Biochemist: The target is the transcription termination/antitermination protein NusG from Planctomycetota.

Target sequence: MQWYVLRVASNKENYVRDTIEKKVKLEHLEEYVGRVVVPTERKRERTKEGKDRIKNQKLYPGYVFMELETDENGRIPEKPWFLIKETGGVGDFIGTEGVPTPMRDTEVAKMLQEVEKQETEEEPVFKLEFNVGDPVKIIDGAFENTEGVVDSVDTERGVVRVIANVFGRSTPIEIEYWQLEKG

Starting minibinder: GPPKLSAEELMERIDEKIDEFFEELEELGLDEEEAEEEAVDIIYDYLFGQIDEKEFMRLFDAALERYKRRRQ

Backbone model:
């Protein structure tokens, strides 16, 4: 197998990885599809209140990396191709139409080193007390004193998507959990 | 602080540039295989830190200009 790069919709990287991994197991396609990876880096950040937090940041936003078995012409077999392309949020592989371009050995090594580093490090777990539909108020940052409703919660990033009313317009805003208060 | 959407916004700009490049070549009737190979090199160089966003955009613009001139 070689490593390849798949373009995916913004913020769908984890969903695509999880969905492809599940489908590969269900359809017994492990001989064609190996590891599916979304490289992240844990970073320590300081809030405006001077508190430290750990944030999981994607190293390659909009991209998913995977091991694939390709034929002698470099094409992905029809079954795994269909499985991948039907997954919501999947775009195209980096390469020519139907012929993905494999990653170079140095690029694979760099990507895998970051993955292995994150797997071996201990990290605090974020606990977020917000649920979809909760009324909230932004208490810090550029949108301070704006009210809204929780649309989604990303517990891995500590980020809450809020649909806020900004001067009469419903506007989706991504807000860090410490910048929010239940209203 | 800067908007949290800057990484996603950058991603959208990168994707738009790639799509615009191939759309313009298709309108000119040019061979896509050579252009696809060049695009792959630019994309991989960007992803793995060999070039930044400005150079990414410049290289795609330069490539498009070269392919347009070949048609003449």
């Amino acid at each position: 197998m070689q490593w390849y790069v798949l373009r995916v919709a913004s913020n769908k990287e984890n969903y695509v990885r999880d969905t492809i991994e599940k489908k590969v197991k269900l359809e017994h396609l492990e001989e064609y599809v190996g590891r599916v990876v979304v490289p992240t880096e844990r970073k320590r950040e300081r809030t405006k209140e001077g508190k430290d937090r750990i944030k999981n940041q994607k190293l390659y936003p909009g991209y998913v990396f995977m091991e694939l078995e390709t034929d002698e012409n470099g094409r992905i077999p029809e079954k795994p191709w269909f499985l991948i392309k039907e997954t919501g949020g999947v775009g195209d592989f980096i390469g020519t139409e139907g012929v993905p371009t494999p990653m170079r050995d140095t690029e694979v090594a760099k990507m895998l080193q970051e993955v292995e580093k994150q797997e071996t490090e201990e990290e605090p777990v974020f606990k977020l007390e917000f649920n979809v539909g909760d009324p909230v108020k932004i208490i810090d940052g550029a949108f301070e004193n704006t009210e809204g409703v929780v649309d989604s919660v990303d517990t891995e990033r500590g980020v809450v998507r809020v649909i806020a009313n900004v001067f009469g317009r419903s506007t989706p805003i991504e807000i860090e959990y410490w910048q929010l208060e239940k209203g | 602080g800067p908007p949290k959407l800057s990484a996603e916004e950058l991603m959208e700009r990168i994707d738009e540039k790639i799509d615009e490049f191939f759309e313009e070549l298709e309108e000119l009737g040019l061979d896509e295989e050579e252009a696809e190979e060049e695009a792959v090199d630019i994309i991989y160089d960007y992803l793995f830190g060999q070039i930044d966003e400005k150079e990414f955009m410049r290289l795609f613009d330069a490539a498009l200009e070269r392919y347009k001139r070949r048609r003449q």

Structural biologist: Every structure here is computed, and each outcome comes from comparing predicted interfaces rather than from measurement.

Biochemist: How does the first candidate, I18F/D45Q, fare?

Structural biologist: It underperforms the starting design in silico. Binder I18, on helix 1, only grazes target R7, while D45 on helix 2 forms a salt bridge with target R104. The edited binder has no reliable placement. Losing the charge pair could matter, but so could the bulkier ring at 18.

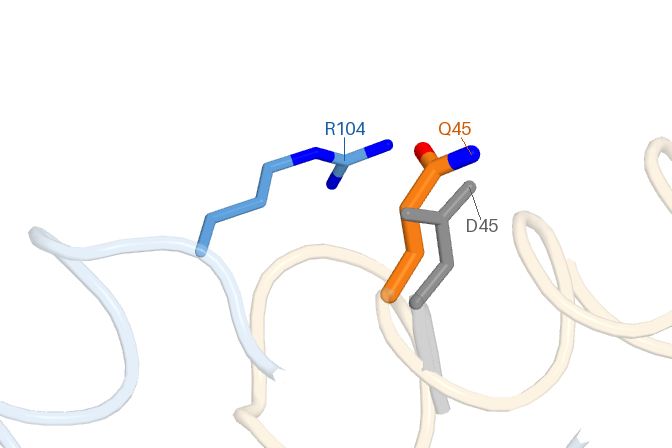
D45Q beside target R104, with the old side chain gray, the new one orange and the target blue. In every panel, a dashed line is a polar contact in that particular model; a bond that most other predictions lack is treated as absent in the text.

Biochemist: What about K4Y, in the binder's opening loop?

Structural biologist: That is a predicted loss. The lysine has no consistent target partner, yet with tyrosine the binder's position becomes uncertain. The contacts don't explain this.

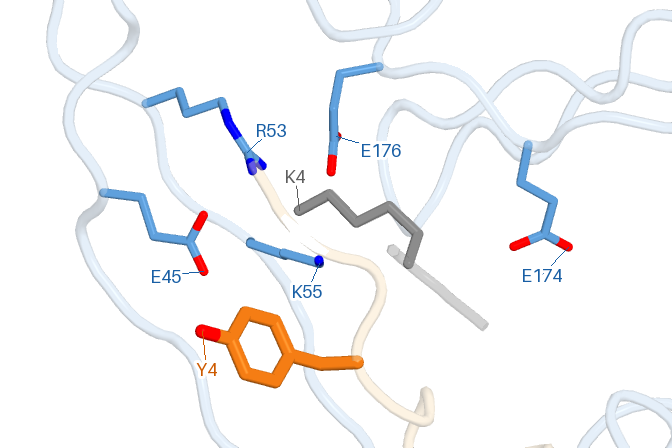
K4Y overlaid on the earlier pose, with target E45, R53, K55, E174 and E176.

Biochemist: And K4L/E8D?

Structural biologist: Another predicted loss, so the starting design remains the incumbent. The loop lysine becomes hydrophobic, and binder E8, which brushes target S10 and N11 from helix 1, shortens by one carbon. No dependable complex emerges, and such marginal contacts offer no clear cause.

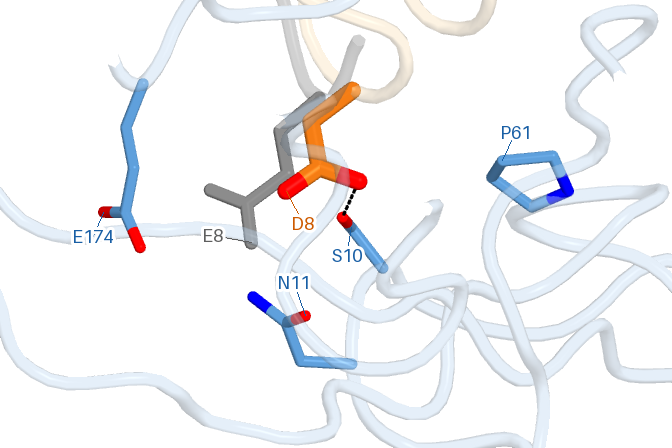
E8D with target S10, N11, P61 and E174.

Biochemist: What does L47F do on helix 2?

Structural biologist: It comes out about level in silico. The leucine rests against target Y63. Phenylalanine keeps that contact and adds both packing and a backbone hydrogen bond with target Y60, but binder I43 loses contact with target I94. These changes may cancel out, and the incumbent keeps L47.

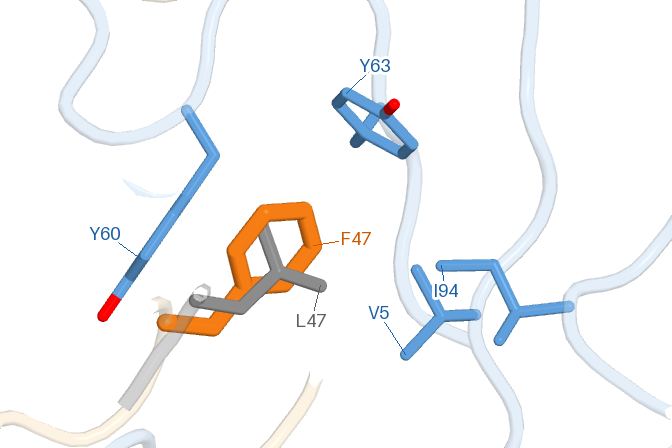
L47F among target V5, Y60, Y63 and I94.

Biochemist: How about V40I/Y44M, on the same helix?

Structural biologist: The pair underperforms in silico. Binder V40 lies against target I94, G95 and T101. Binder Y44 contacts target V5, I94, T101 and M103, and hydrogen-bonds to the T101 backbone. Methionine lacks the ring and hydroxyl, while isoleucine adds bulk. Either could explain why this candidate cannot be placed reliably.

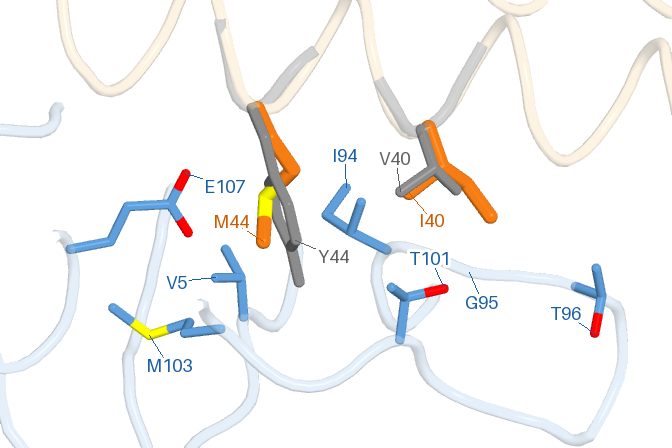
V40I/Y44M superimposed on the earlier pose, near target V5, I94, G95, T101 and M103.

Biochemist: What happens with I43V/Y44I?

Structural biologist: A predicted loss, with no settled binding mode. Binder I43 and Y44 both cover target I94, and both replacements are smaller. I suspect they leave that hydrophobic surface poorly filled, and isoleucine has no hydroxyl to offer target T101, but the two effects can't be separated.

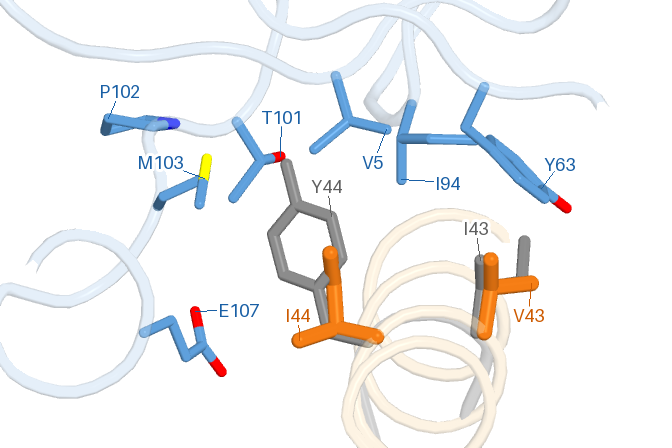
I43V/Y44I laid onto the earlier pose, with target V5, Y63, I94, T101 and M103.

Biochemist: And E36Q, also on helix 2?

Structural biologist: It brings a predicted gain and becomes the incumbent. The glutamate lies against target T96. Glutamine keeps that contact, reaches target E97 and hydrogen-bonds to its backbone. An amide can donate a hydrogen bond where a carboxylate cannot, and it carries no negative charge to repel E97, which probably suits this target loop.

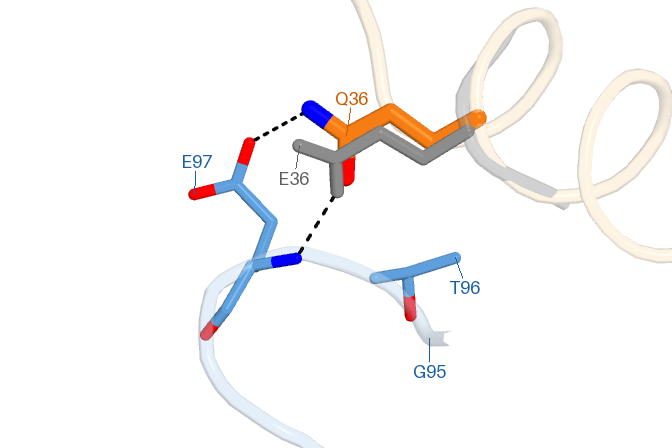
E36Q beside target G95, T96 and E97.

Biochemist: With Q36 carried forward, what does Y44K do?

Structural biologist: It underperforms by a wide margin in silico. The tyrosine covers target V5, I94 and M103 and bonds to the T101 backbone, whereas the lysine candidate has no trustworthy placement. This single edit suggests that a flexible, charged chain is a poor substitute for a ring on that hydrophobic patch.

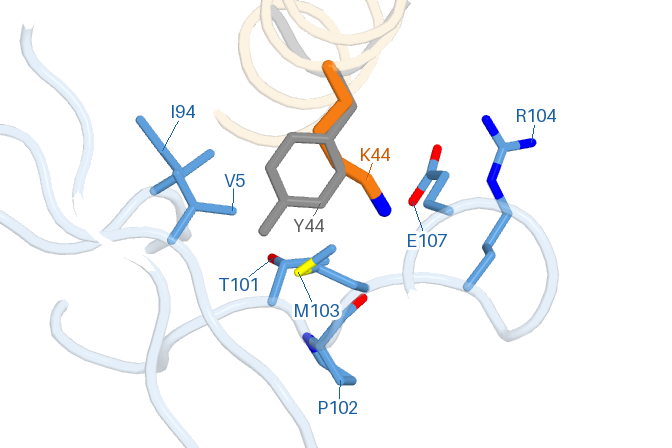
Y44K overlaid on the earlier pose, among target V5, I94, T101, M103 and R104.

Biochemist: What comes of D15H/Q50E?

Structural biologist: This candidate outperforms the incumbent in silico, and both edits carry forward. On helix 1, the aspartate's salt bridge with target R7 gives way to a histidine that lies against target R7 and Y63 and hydrogen-bonds to both. Binder L47 also gains contact with target Y60, while binder I18 loses target R7. Binder loop position 50 has no steady partner before or after, so the contacts point toward histidine, though the pairing leaves the credit unresolved.

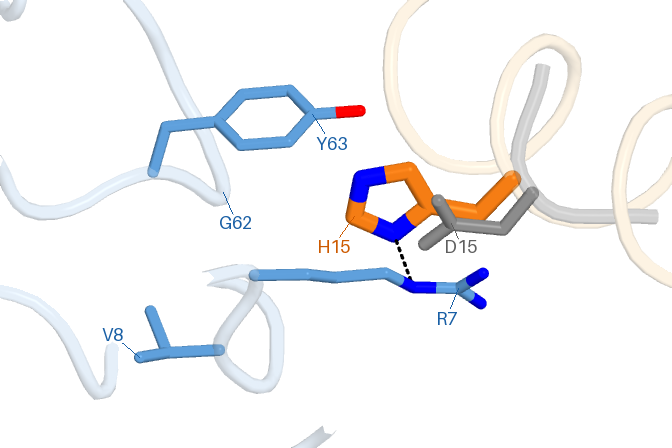
D15H with target R7, V8, G62 and Y63.

Biochemist: How does H15Y/V40I compare?

Structural biologist: The predicted loss is large, and the arrangement of the complex becomes uncertain. Both edits enlarge interface side chains: binder H15 against target R7 and Y63, and binder V40 against target I94, G95 and T101. Crowding is plausible at either site.

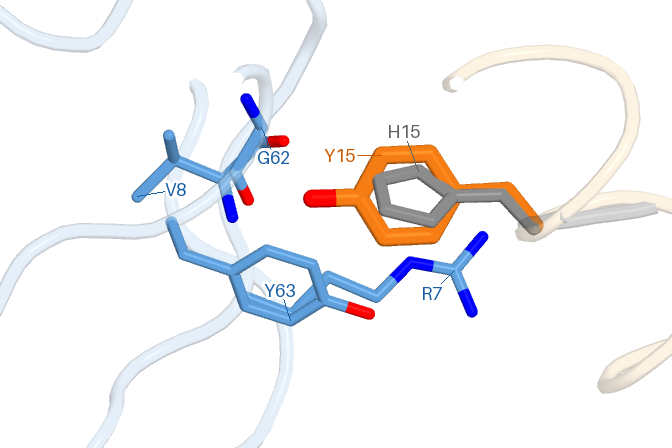
H15Y superimposed on the earlier pose, beside target R7, V8, G62 and Y63.

Biochemist: And F48I, on helix 2?

Structural biologist: It underperforms heavily in silico. The phenylalanine nestles among target Y60, F65, M103 and E107, with a backbone hydrogen bond to target K110. Isoleucine yields no convincing complex. Hydrophobicity alone seems insufficient here, perhaps because a short, branched chain cannot span the space that the ring fills.

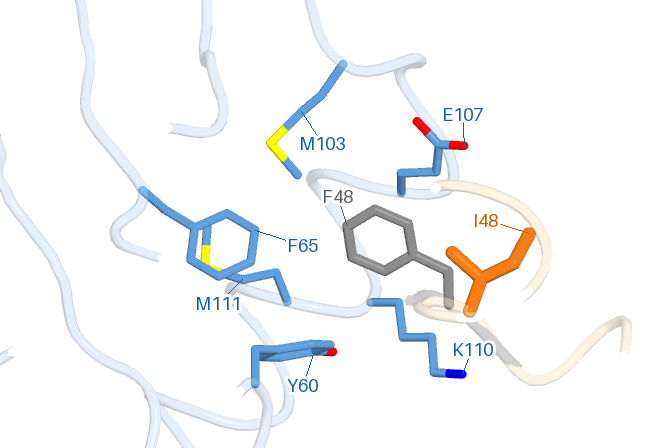
F48I laid onto the earlier pose, among target Y60, F65, M103, E107 and K110.

Biochemist: What is the effect of Q36M?

Structural biologist: A predicted loss. The glutamine sits against target T96 and bonds to the E97 backbone, while methionine only skims T96. Their lengths are similar, so the missing amide is the likely cause.

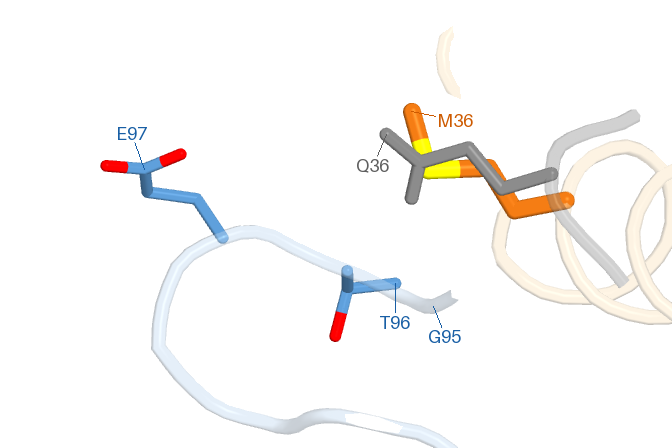
Q36M near target G95, T96 and E97.

Biochemist: How does L47I turn out?

Structural biologist: It underperforms in silico. Both isomers contact target Y60 and Y63, so the partners alone don't explain the result. Isoleucine branches nearer the backbone, which might fit less comfortably in this helix.

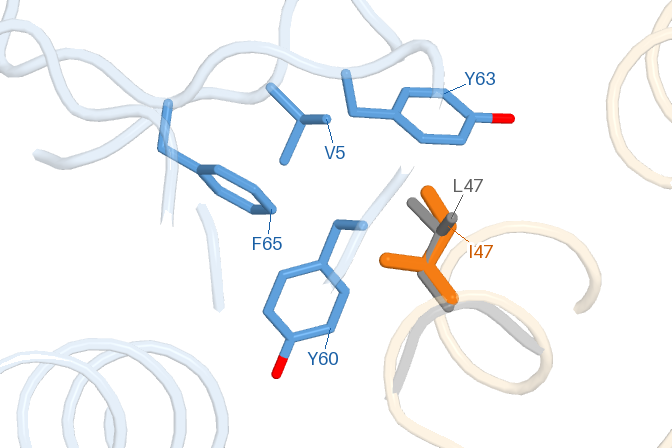
L47I with target V5, Y60, Y63 and F65, the old binder overlaid on the new pose.

Biochemist: What about H15K?

Structural biologist: That gives a large predicted loss. Histidine offers packing and hydrogen bonds to target R7 and Y63, and with lysine the binder has no well-defined position. Removing the compact ring and putting a positive charge beside an arginine could both contribute.

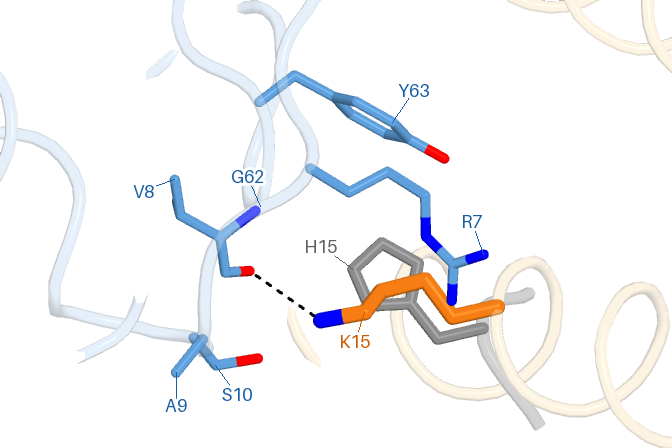
H15K with target R7, S10, G62 and Y63.

Biochemist: And Q36L?

Structural biologist: It falls far short of the incumbent in silico. Leucine makes only glancing contact with target T96 and loses the bond to the E97 backbone. Elsewhere, binder H15 loses its hydrogen bond to target R7, and binder L47 its contact with target Y60. As with methionine, a nonpolar side chain appears ill suited to this target loop.

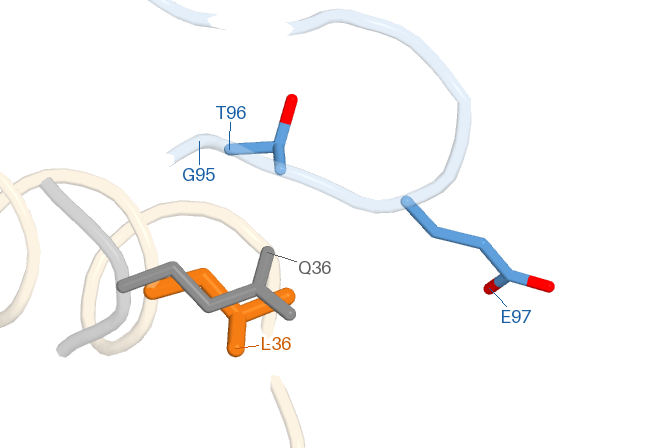
Q36L beside target G95, T96 and E97.

Biochemist: What does A7L do, early in helix 1?

Structural biologist: It delivers a large predicted gain and takes over as the incumbent. The alanine hardly reaches target Q57 and P61, whereas leucine settles against target L59 and P61. The longer side chain probably buries more of that loop's hydrophobic surface, enough to outweigh the loss of the hydrogen bond between binder H15 and target R7.

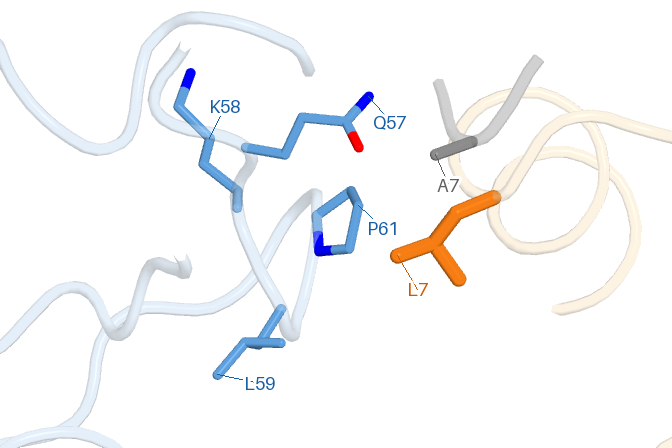
A7L with target Q57, K58, L59 and P61.

Biochemist: With L7 in place, how does D45R/F48H fare?

Structural biologist: The result is a large predicted loss, without a reliable docking position. Binder D45 pairs with target R104, though it also lies near the like charge of target E107, and arginine would forfeit that salt bridge. Histidine at 48 would put a smaller, more polar ring among target Y60, F65 and M103. Either edit, or both, may be responsible.

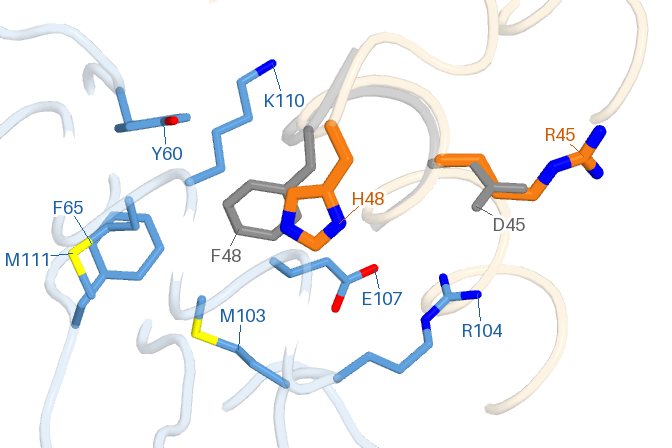
D45R/F48H overlaid on the earlier pose, with target Y60, F65, M103, R104, E107 and K110.

Biochemist: And E37T/L47F?

Structural biologist: It underperforms in silico. Binder E37, on helix 2, leans on target T96, which threonine scarcely reaches. Phenylalanine at 47 keeps target Y63 and again adds packing and a backbone hydrogen bond with Y60. Binder L7 gains target Q57, and binder Y44 gains target E107, so added contacts don't guarantee improvement. L47F alone is about neutral in the starting design, which casts suspicion on E37T, but the background differs here.

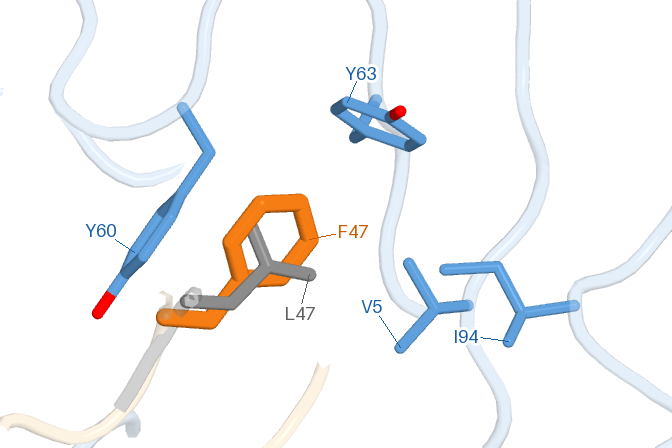
L47F beside target V5, Y60, Y63 and I94.

Biochemist: Which design is best overall?

Structural biologist: The one carrying A7L/D15H/E36Q/Q50E. It far outperforms the starting design in silico, and its interface is predicted with confidence.

Final sequence: GPPKLSLEELMERIHEKIDEFFEELEELGLDEEEAQEEAVDIIYDYLFGEIDEKEFMRLFDAALERYKRRRQ

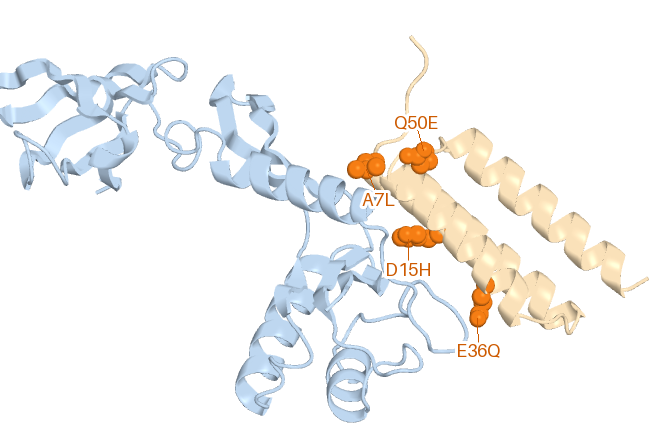
The whole final complex, with the target pale blue, the binder pale orange and the side chains that differ from the start as orange spheres.

Biochemist: So what does this target want from a binder?

Structural biologist: The predictions favor an aromatic core on binder helix 2: tyrosine at 44 to cover target V5, I94 and M103 and bond to the T101 backbone, and phenylalanine at 48 among target Y60, F65 and M103. Around them, binder V40 and I43 meet target I94, and binder L47 meets target Y63.

On helix 1, they favor leucine at 7 against target L59 and P61, supported by binder M11 against target P61 and Y63. At 15, the best design has a compact, polar histidine ring beside target R7 and Y63. Toward the edges, they favor an amide at binder 36 for the target E97 backbone, and the best design retains the acids D19 and D45 opposite target R7 and R104, respectively.

They argue against lysine at binder 15 or 44, isoleucine at 47 or 48, and nonpolar replacements at 36. Enlarging binder V40, shortening E37 or removing the acid at 45 also looks risky, although that evidence comes only from paired edits.